Q: How does a minibinder grip a mostly helical surface where oily isoleucine, leucine and proline side chains lie among polar and charged ones? It has to cover the first kind without stranding the second away from water. The target here is an HTH marR-type domain-containing protein from Bacteroidota, possibly just one domain of it.

Target sequence: MKVNTPTTTALYSIEQAIKAYRRLCNKNISKIIEDITVDQALILIILNDNSSLTQMQIGDLVFKDYASITRILNLMEKKGYINKGINNKDKRRSLLEITTKGKETLTILSPTIQLNRNTALKNITEDELNQLYTILNKITNNCNQ

Starting binder: SGEEEAEALEDEAIAVGQTANKTMGKMIRRVKAMERAGAPPADVDRAFKAYARTGREFIERLQDLNRQVREKRQ

Backbone model:
């Protein structure tokens, strides 16, 4: 009896797909803004859609632990993309907001963000996307039991 | 067929996006070259604003094409 290798599973294919997508995003974003990472661009999108969030909430949404997200957000603040909450004495409860520079950066990135999505989802029907959402939600829920 | 039309529009959206990425990359490199050469600040600002305006025009075009793709696939 042979044990199946991880590389032949659907779960491996999910990881492979997201890693390929992140490489595509990095390639195309770096052509127009060299000093922003894919994670930083994702954080800008999240904050633009949600007026303010705590560091913990952002970390959960981008799958980063507190130490990692703190480092990323500090760099983004130094670059002027975000502001931390004024007069907050508990850093874990500081609210993060996108700045005017952050919004302008996101506007500039928008055609490239759309290119990345259109490229990755080419020839995928709405029904296939709906099935994919359903399957991924089931896997996530099973893992969170 | 509607799916053939959707695929053609999807291909057009990808081509427009590729053009946007290439064009805007060239424009920002030009802006940076102007700064390094000491060009007047007003000229650098004008070039940067053209770069940003070009991005807005491309995203409007892409959003319209993506809307058409969704309509053909309903």
């Amino acid at each position: 009896m042979k044990v199946n290798t991880p590389t032949t599973t659907a779960l491996y294919s999910i990881e492979q797909a997201i890693k390929a997508y992140r490489r595509l995003c990095n390639k195309n974003i770096s052509k127009i803004i060299e000093d922003i990472t894919v994670d930083q661009a994702l954080i800008l999108i999240i904050l633009n859609d949600n007026s303010s969030l705590t560091q913990m909430q952002i970390g959960d949404l981008v799958f980063k632990d507190y130490a990692s997200i703190t480092r990323i957000l500090n760099l983004m603040e130094k670059k002027g993309y975000i502001n931390k909450g004024i007069n907050n004495k508990d850093k874990r409860r500081s609210l993060l907001e996108i700045t005017t520079k952050g919004k302008e950066t996101l506007t500039i990135l928008s055609p490239t963000i759309q290119l990345n999505r259109n490229t990755a989802l080419k020839n995928i029907t709405e029904d296939e996307l709906n099935q994919l959402y359903t399957i991924l939600n089931k896997i996530t829920n099973n893992c969170n039991q | 067929s509607g799916e053939e039309e959707a695929e053609a529009l999807e291909d057009e959206a990808i081509a427009v996006g590729q053009t946007a990425n290439k064009t805007m990359g060239k424009m920002i490199r030009r802006v940076k070259a102007m700064e390094r050469a000491g060009a007047p600040p007003a000229d650098v600002d004008r070039a940067f604003k053209a770069y940003a305006r070009t991005g807005r025009e491309f995203i409007e075009r892409l959003q319209d094409l993506n809307r058409q793709v969704r309509e053909k696939r309903q």

A: Every structure and outcome here is computed, and none rests on a binding measurement. The binder lays two helices across the site. The first runs from target K122 past L115 to I32, while the second follows the target helix from T107 to N118. Each variant is compared with the working design, meaning the best so far.

Q: The first variant makes A13→F, A20→Q and I28→Y in helix 1. The alanines only graze target N118 and P111, respectively, and I28 rests on target I32. What happens?

A: A large predicted loss. F13 reaches target Q114 and N118, Q20 hydrogen-bonds to target T112, and Y28 covers target I32, I33 and E34. However, binder E10 loses target K122 and N123, and binder N21 loses target L115. The added bulk may disturb the fit elsewhere, though no single replacement can be blamed.

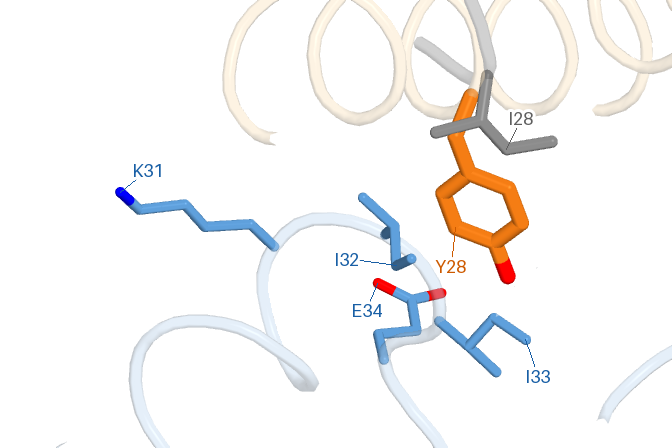
I28→Y beside target I32, I33 and E34, with the old side chain gray, the new one orange and the target's residues blue. Only one of the repeated predictions is pictured each time, with dashes for its possible hydrogen bonds; the description keeps to bonds found in a majority of the models.

Q: What about I59→F and R73→E in helix 2? I59 lies against target S110, P111 and Q114, while R73 just brushes target N123 and I124.

A: This pair gives a predicted gain, and both enter the working design. F59 sits on target S110 and P111, and E73 has no lasting contact. Aromatic rings often stack well against proline, which may be the reason, but the charge reversal could also contribute.

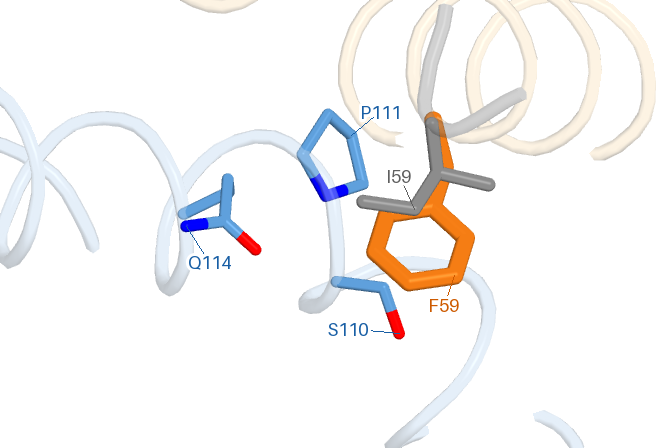
I59→F beside target S110, P111 and Q114.

Q: Next are M24→W and E73→T. M24, in helix 1, touches target I108, and E73 has no steady partner.

A: The predicted loss is large. W24 contacts target I32 and I108 and hydrogen-bonds to the latter's backbone, while T73 stays free. Binder Y51 loses its bond to the backbone of target I32, and binder N66 comes off target Q114. Perhaps the rigid indole crowds a space that flexible methionine fits.

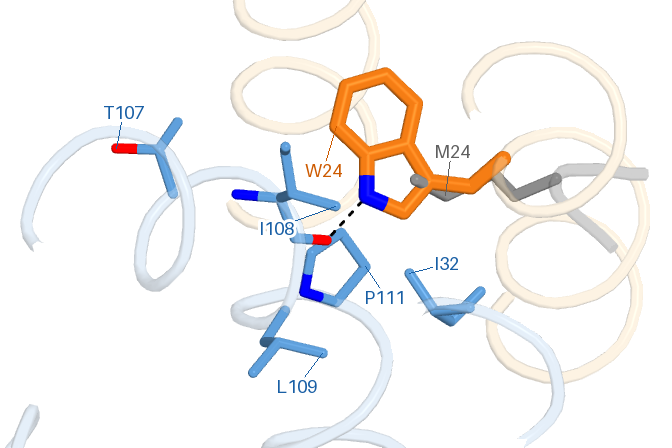
M24→W among target I32, I108 and P111.

Q: How do G17→W, M24→I and F59→Q fare? G17, in helix 1, barely meets target L115, M24 leans on target I108, and F59 covers target S110 and P111.

A: They bring a large predicted loss, and the binder cannot be placed reliably, so there are no new contacts to read. Tryptophan may need room that glycine's position lacks, but the other two replacements also alter packing residues.

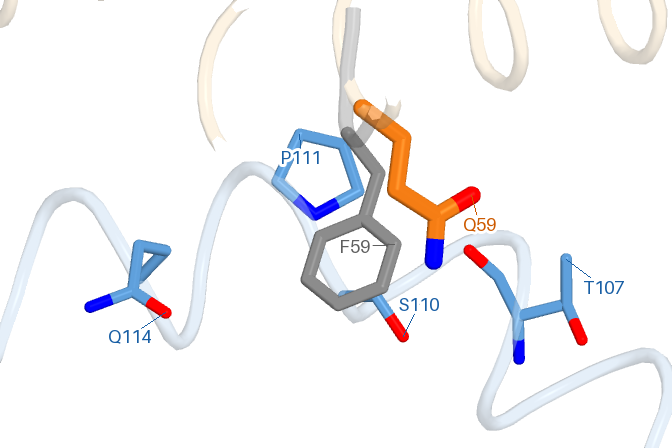
F59→Q near target S110, P111 and Q114, with the variant laid onto the earlier design's pose.

Q: And I28→F with F48→T and R56→T? I28 meets target I32, while F48 and R56, in helix 2, meet target I108 and T107, respectively.

A: That is a predicted loss. F28 spans target I32 and I33, but T48 makes no steady contact and T56 hardly reaches target T107. Binder A52 also loses target I108, and the salt bridge from binder K32 to target E34 disappears. Uncovering the oily target I108 is a plausible cost.

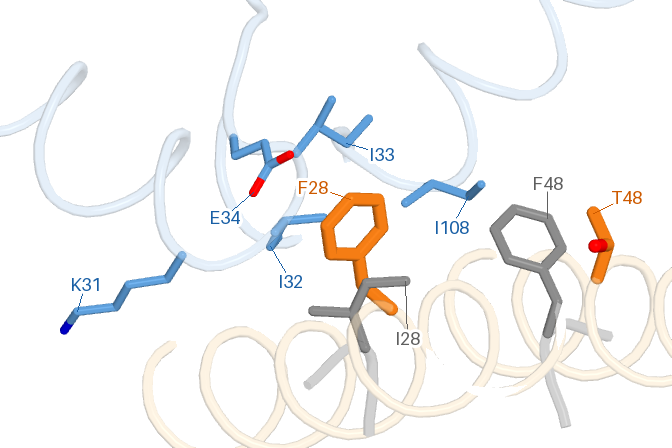
I28→F and F48→T with target I32, I33, E34 and I108.

Q: Take I14→V, N21→H and A52→V. In helix 1, I14 touches target N118, T119 and K122. Its helix-mate N21 nestles against target N28, K31 and L115, hydrogen-bonding to target T112 and the N28 backbone. A52, in helix 2, touches target I108.

A: A large loss is predicted. The binder shifts, none of the new residues holds a contact, and the salt bridge from binder D11 to target K122 breaks. Asparagine's compact amide links two target helices, and histidine may not reproduce that geometry. Shortening I14 could add to the damage.

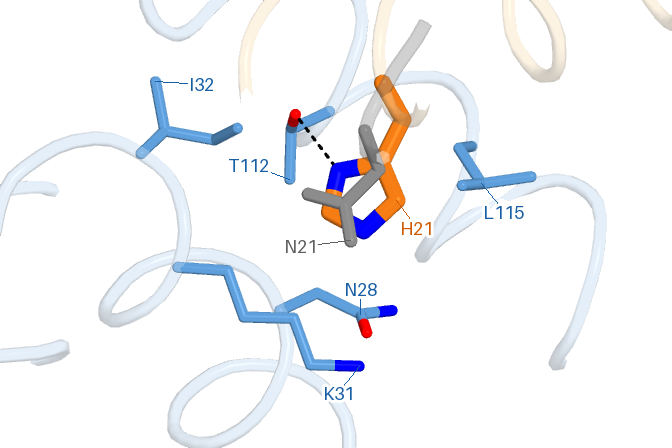
N21→H among target N28, K31, T112 and L115.

Q: What do E7→N and A13→I do? Both sit early in helix 1, where E7 skims target N123 and A13 skims target N118.

A: They lead to a predicted loss. N7 has no stable contact, and I13 presses on target Q114. Binder N66 loses both its packing there and its hydrogen bond to target N118, which suggests that a larger residue at 13 intrudes on the neighbouring helix's contacts.

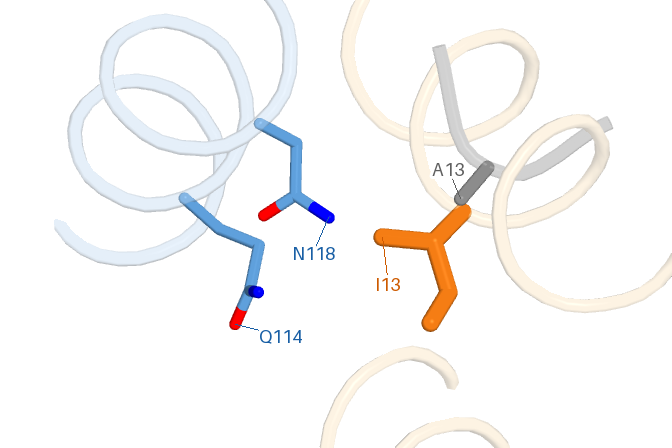
A13→I beside target Q114 and N118.

Q: Suppose the replacements are G25→D and F59→L. G25, in helix 1, lies just within reach of target K31 and I32, and F59 rests on target S110 and P111.

A: The result is a large predicted loss, with no trustworthy placement of the binder. Leucine resembles the isoleucine that position 59 first held, so suspicion leans toward aspartate, which adds size and charge near target I32. The pair does not settle that.

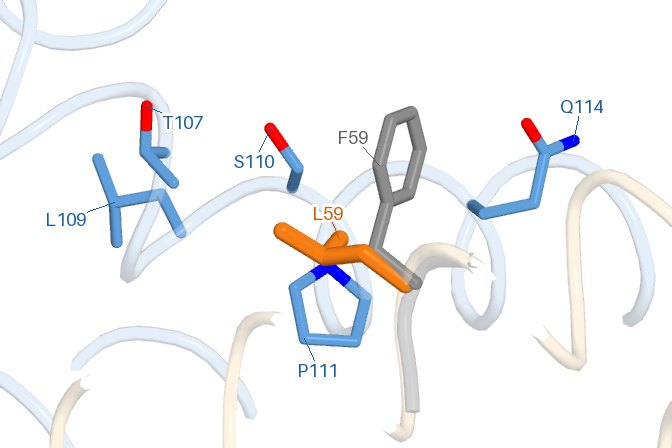
F59→L near target S110, P111 and Q114, with the variant superimposed on the earlier design's pose.

Q: Another variant combines G17→Y, M24→W and A52→M. G17 grazes target L115, and the other two both touch target I108.

A: Here too the predicted loss is large and the binder's position is uncertain. All three side chains grow, so overcrowding is a reasonable guess. Both variants with a ring at 17 fare badly, as do both with W24, although neither change appears alone.

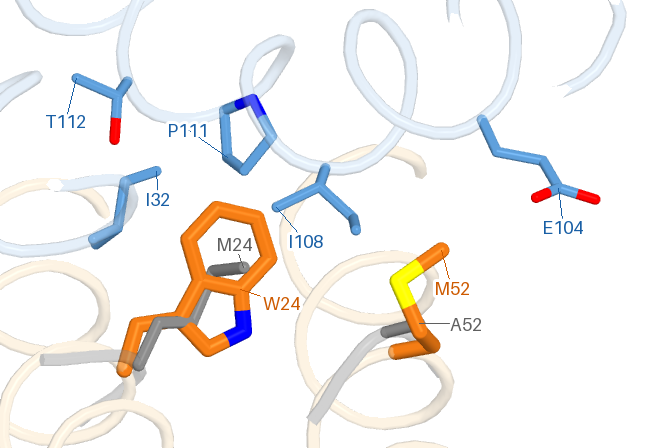
M24→W and A52→M near target I32, E104 and I108, with the variant laid onto the earlier design's pose.

Q: What of A20→V and N21→Y? A20 scarcely contacts target P111, while N21 bonds to target T112 and the backbone of target N28.

A: They produce a large predicted loss. The binder adopts a different pose, with V20 on target I108 and Y21 lacking a steady partner. Both variants that put a ring at 21 move the binder, so the asparagine probably helps set its alignment.

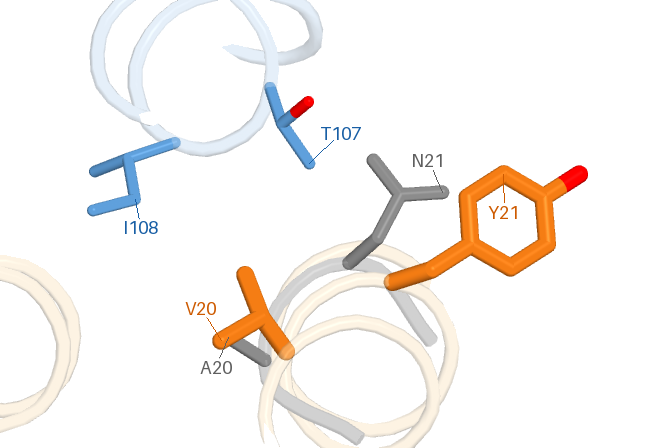
N21→Y and A20→V near target T107 and I108, with the old binder laid onto the new pose.

Q: Now consider F59→Y and N66→T, both in helix 2. F59 covers target S110 and P111, and N66 touches target Q114 and hydrogen-bonds to target N118.

A: The prediction is essentially unchanged, so the working design stays. Y59 keeps the same partners, while T66 only brushes target Q114 and N118. The site seems to accept either ring, and the N66 bond looks dispensable, unless the two effects cancel.

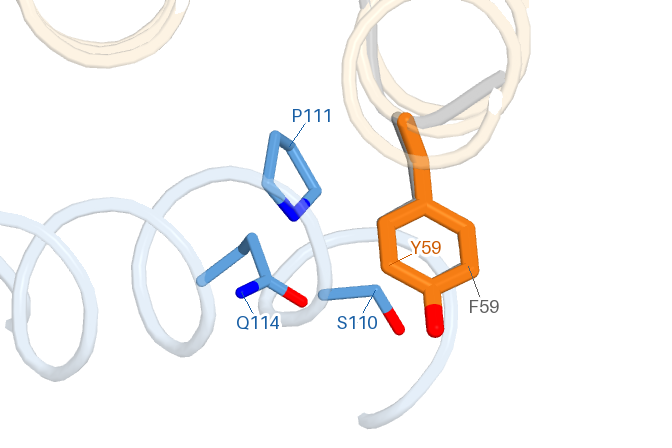
F59→Y beside target S110, P111 and Q114.

Q: How about I28→Y with A52→V? I28 sits against target I32, and A52 against target I108.

A: A predicted gain, and both are carried forward. Y28 spreads over target I32, I33 and E34, hydrogen-bonding to the glutamate's side chain and backbone. V52 touches target T107 as well as I108. Binder M24 picks up target I32, though binder K32 loses its salt bridge. Fuller coverage of the isoleucines probably helps. Each replacement also appears in an earlier variant with a large predicted loss, so a poor combination does not condemn all its members.

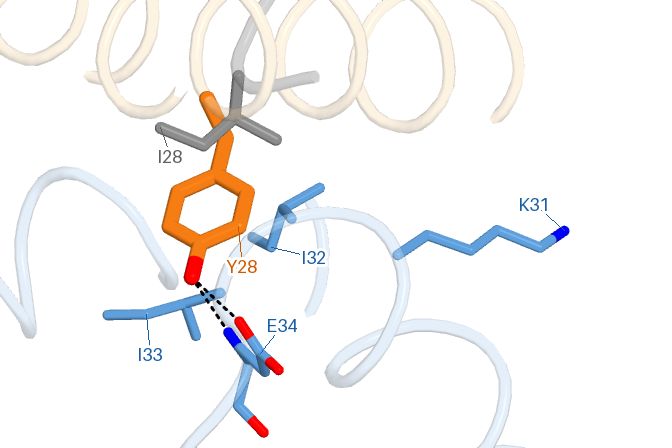
I28→Y with target K31, I32, I33 and E34.

Q: From there, what follows from M24→K and F59→S? M24 now touches target I32 and I108, and F59 still lies on target S110 and P111.

A: The variant shows a predicted loss. K24 keeps target I32 and bonds to the backbone of target I108, while S59 bonds to target S110 and Q114. Packing on target P111 from position 59 is gone. The new hydrogen bonds, which compete with water, apparently do not repay the lost nonpolar contact.

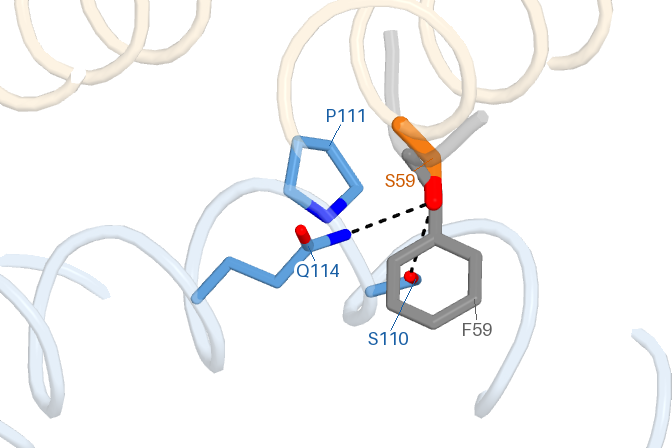
F59→S beside target S110, P111 and Q114.

Q: And I14→E with Q18→E, in helix 1? I14 lies against target N118 and K122, and Q18 against target L115.

A: These also amount to a predicted loss. E14 forms a salt bridge with target K122, but binder D11 loses its own, and binder E10 loses its bond to the target N123 backbone. E18 barely reaches target L115. The variant seems to trade one salt bridge for another while giving up packing.

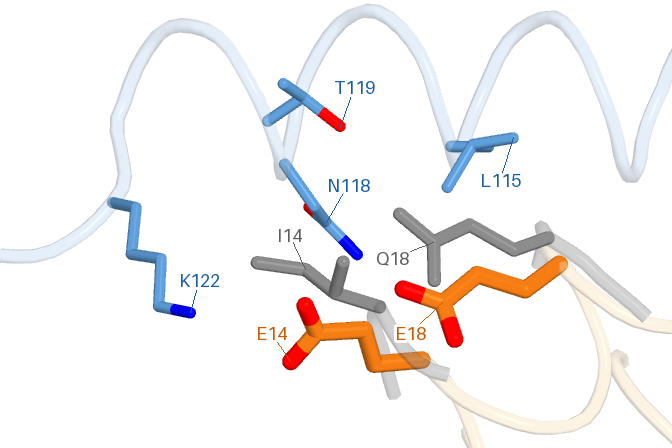
I14→E and Q18→E with target L115, N118 and K122.

Q: What happens with R56→W and L62→I, in helix 2? R56 contacts target T107, and L62 contacts target P111 and Q114.

A: There is no appreciable predicted change, and neither is kept. W56 and I62 retain their predecessors' partners, while binder F59 trades target P111 for Q114. Isoleucine is probably a fair substitute here, and the large indole finds no additional partner.

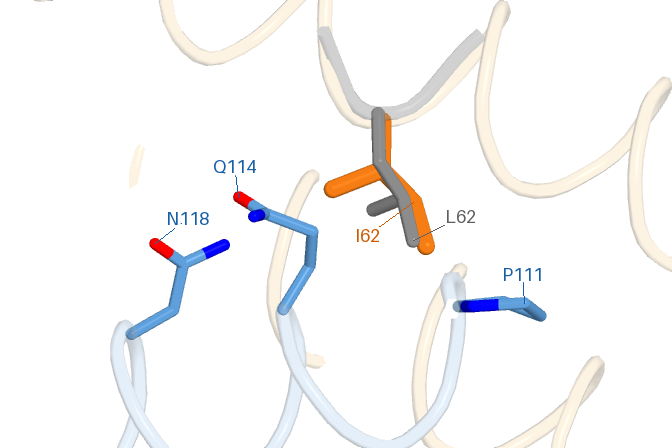
L62→I beside target P111, Q114 and N118.

Q: Then take Y28→H, R56→A and E73→R. Y28 covers target I32, I33 and E34 and bonds to E34, R56 touches target T107, and E73 has no steady contact.

A: Together they yield a predicted gain and become the working design. H28 keeps target I32 and I33 without the E34 bonds. A56 just grazes target T107, as R73 does target N123 and I124. Binder F48 adds target E104, while binder Y51 loses its bond to the target I32 backbone and binder N21 packs less against target N28. These contacts do not readily explain the gain.

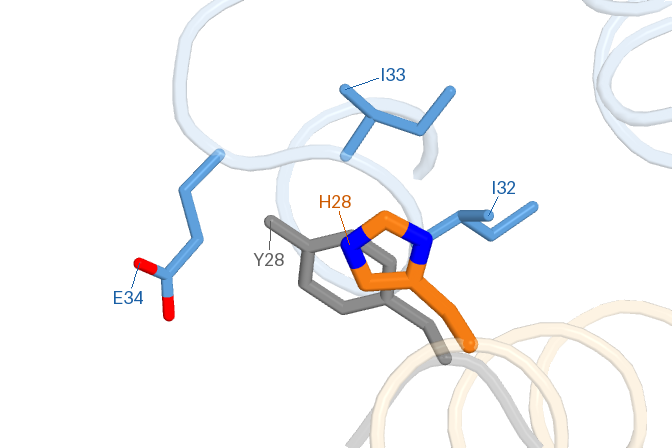
Y28→H beside target I32, I33 and E34.

Q: What about D11→E, I14→N and H28→M, all in helix 1? D11 forms a salt bridge with target K122, I14 touches target N118 and K122, and H28 rests on target I32 and I33.

A: The prediction is a large loss, with no dependable pose. Every variant that replaces I14 loses ground, hinting that its branched hydrocarbon matters, but the longer acid at 11 or the missing ring at 28 could share the blame.

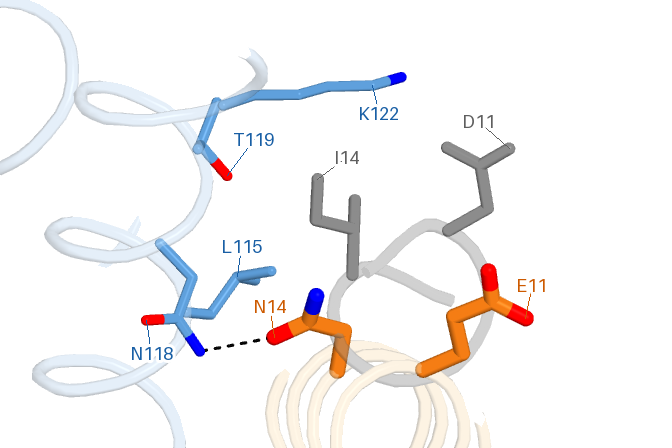
I14→N and D11→E near target N118, T119 and K122.

Q: Which design is best overall?

A: The one produced by Y28→H, R56→A and E73→R. It shows a large predicted gain over the start, with a confidently modelled interface. Since position 73 returns to arginine, its net replacements are I28→H, A52→V, R56→A and I59→F.

Its sequence: SGEEEAEALEDEAIAVGQTANKTMGKMHRRVKAMERAGAPPADVDRAFKAYVRTGAEFFERLQDLNRQVREKRQ

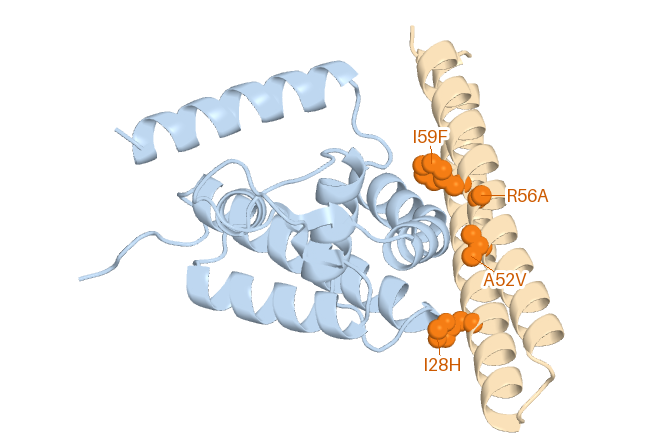
The whole final complex, with the target pale blue, the binder pale orange and side chains that differ from the start as orange spheres.

Q: So what does this target want from a binder?

A: Because the replacements come in groups, the preferences are inferences. The predictions favor covering target I32, I33 and I108 with flexible methionine at binder position 24, histidine or tyrosine at 28, aromatics at 48 and 51, and valine at 52. Around target P111, they favor phenylalanine or tyrosine at binder position 59, alongside F58 and a branched hydrocarbon at 62.

They also favor keeping binder N21 as a polar link between target N28 and T112, binder Q18 on target L115, and binder I14 with the acidic E10 and D11 around target K122. Binder positions 56 and 66 appear more forgiving. The predictions argue against rings at 21, tryptophan at 24, polar substitutes at 14, 48 or 59, and added bulk at the small binder residues 13, 17, 20 and 25.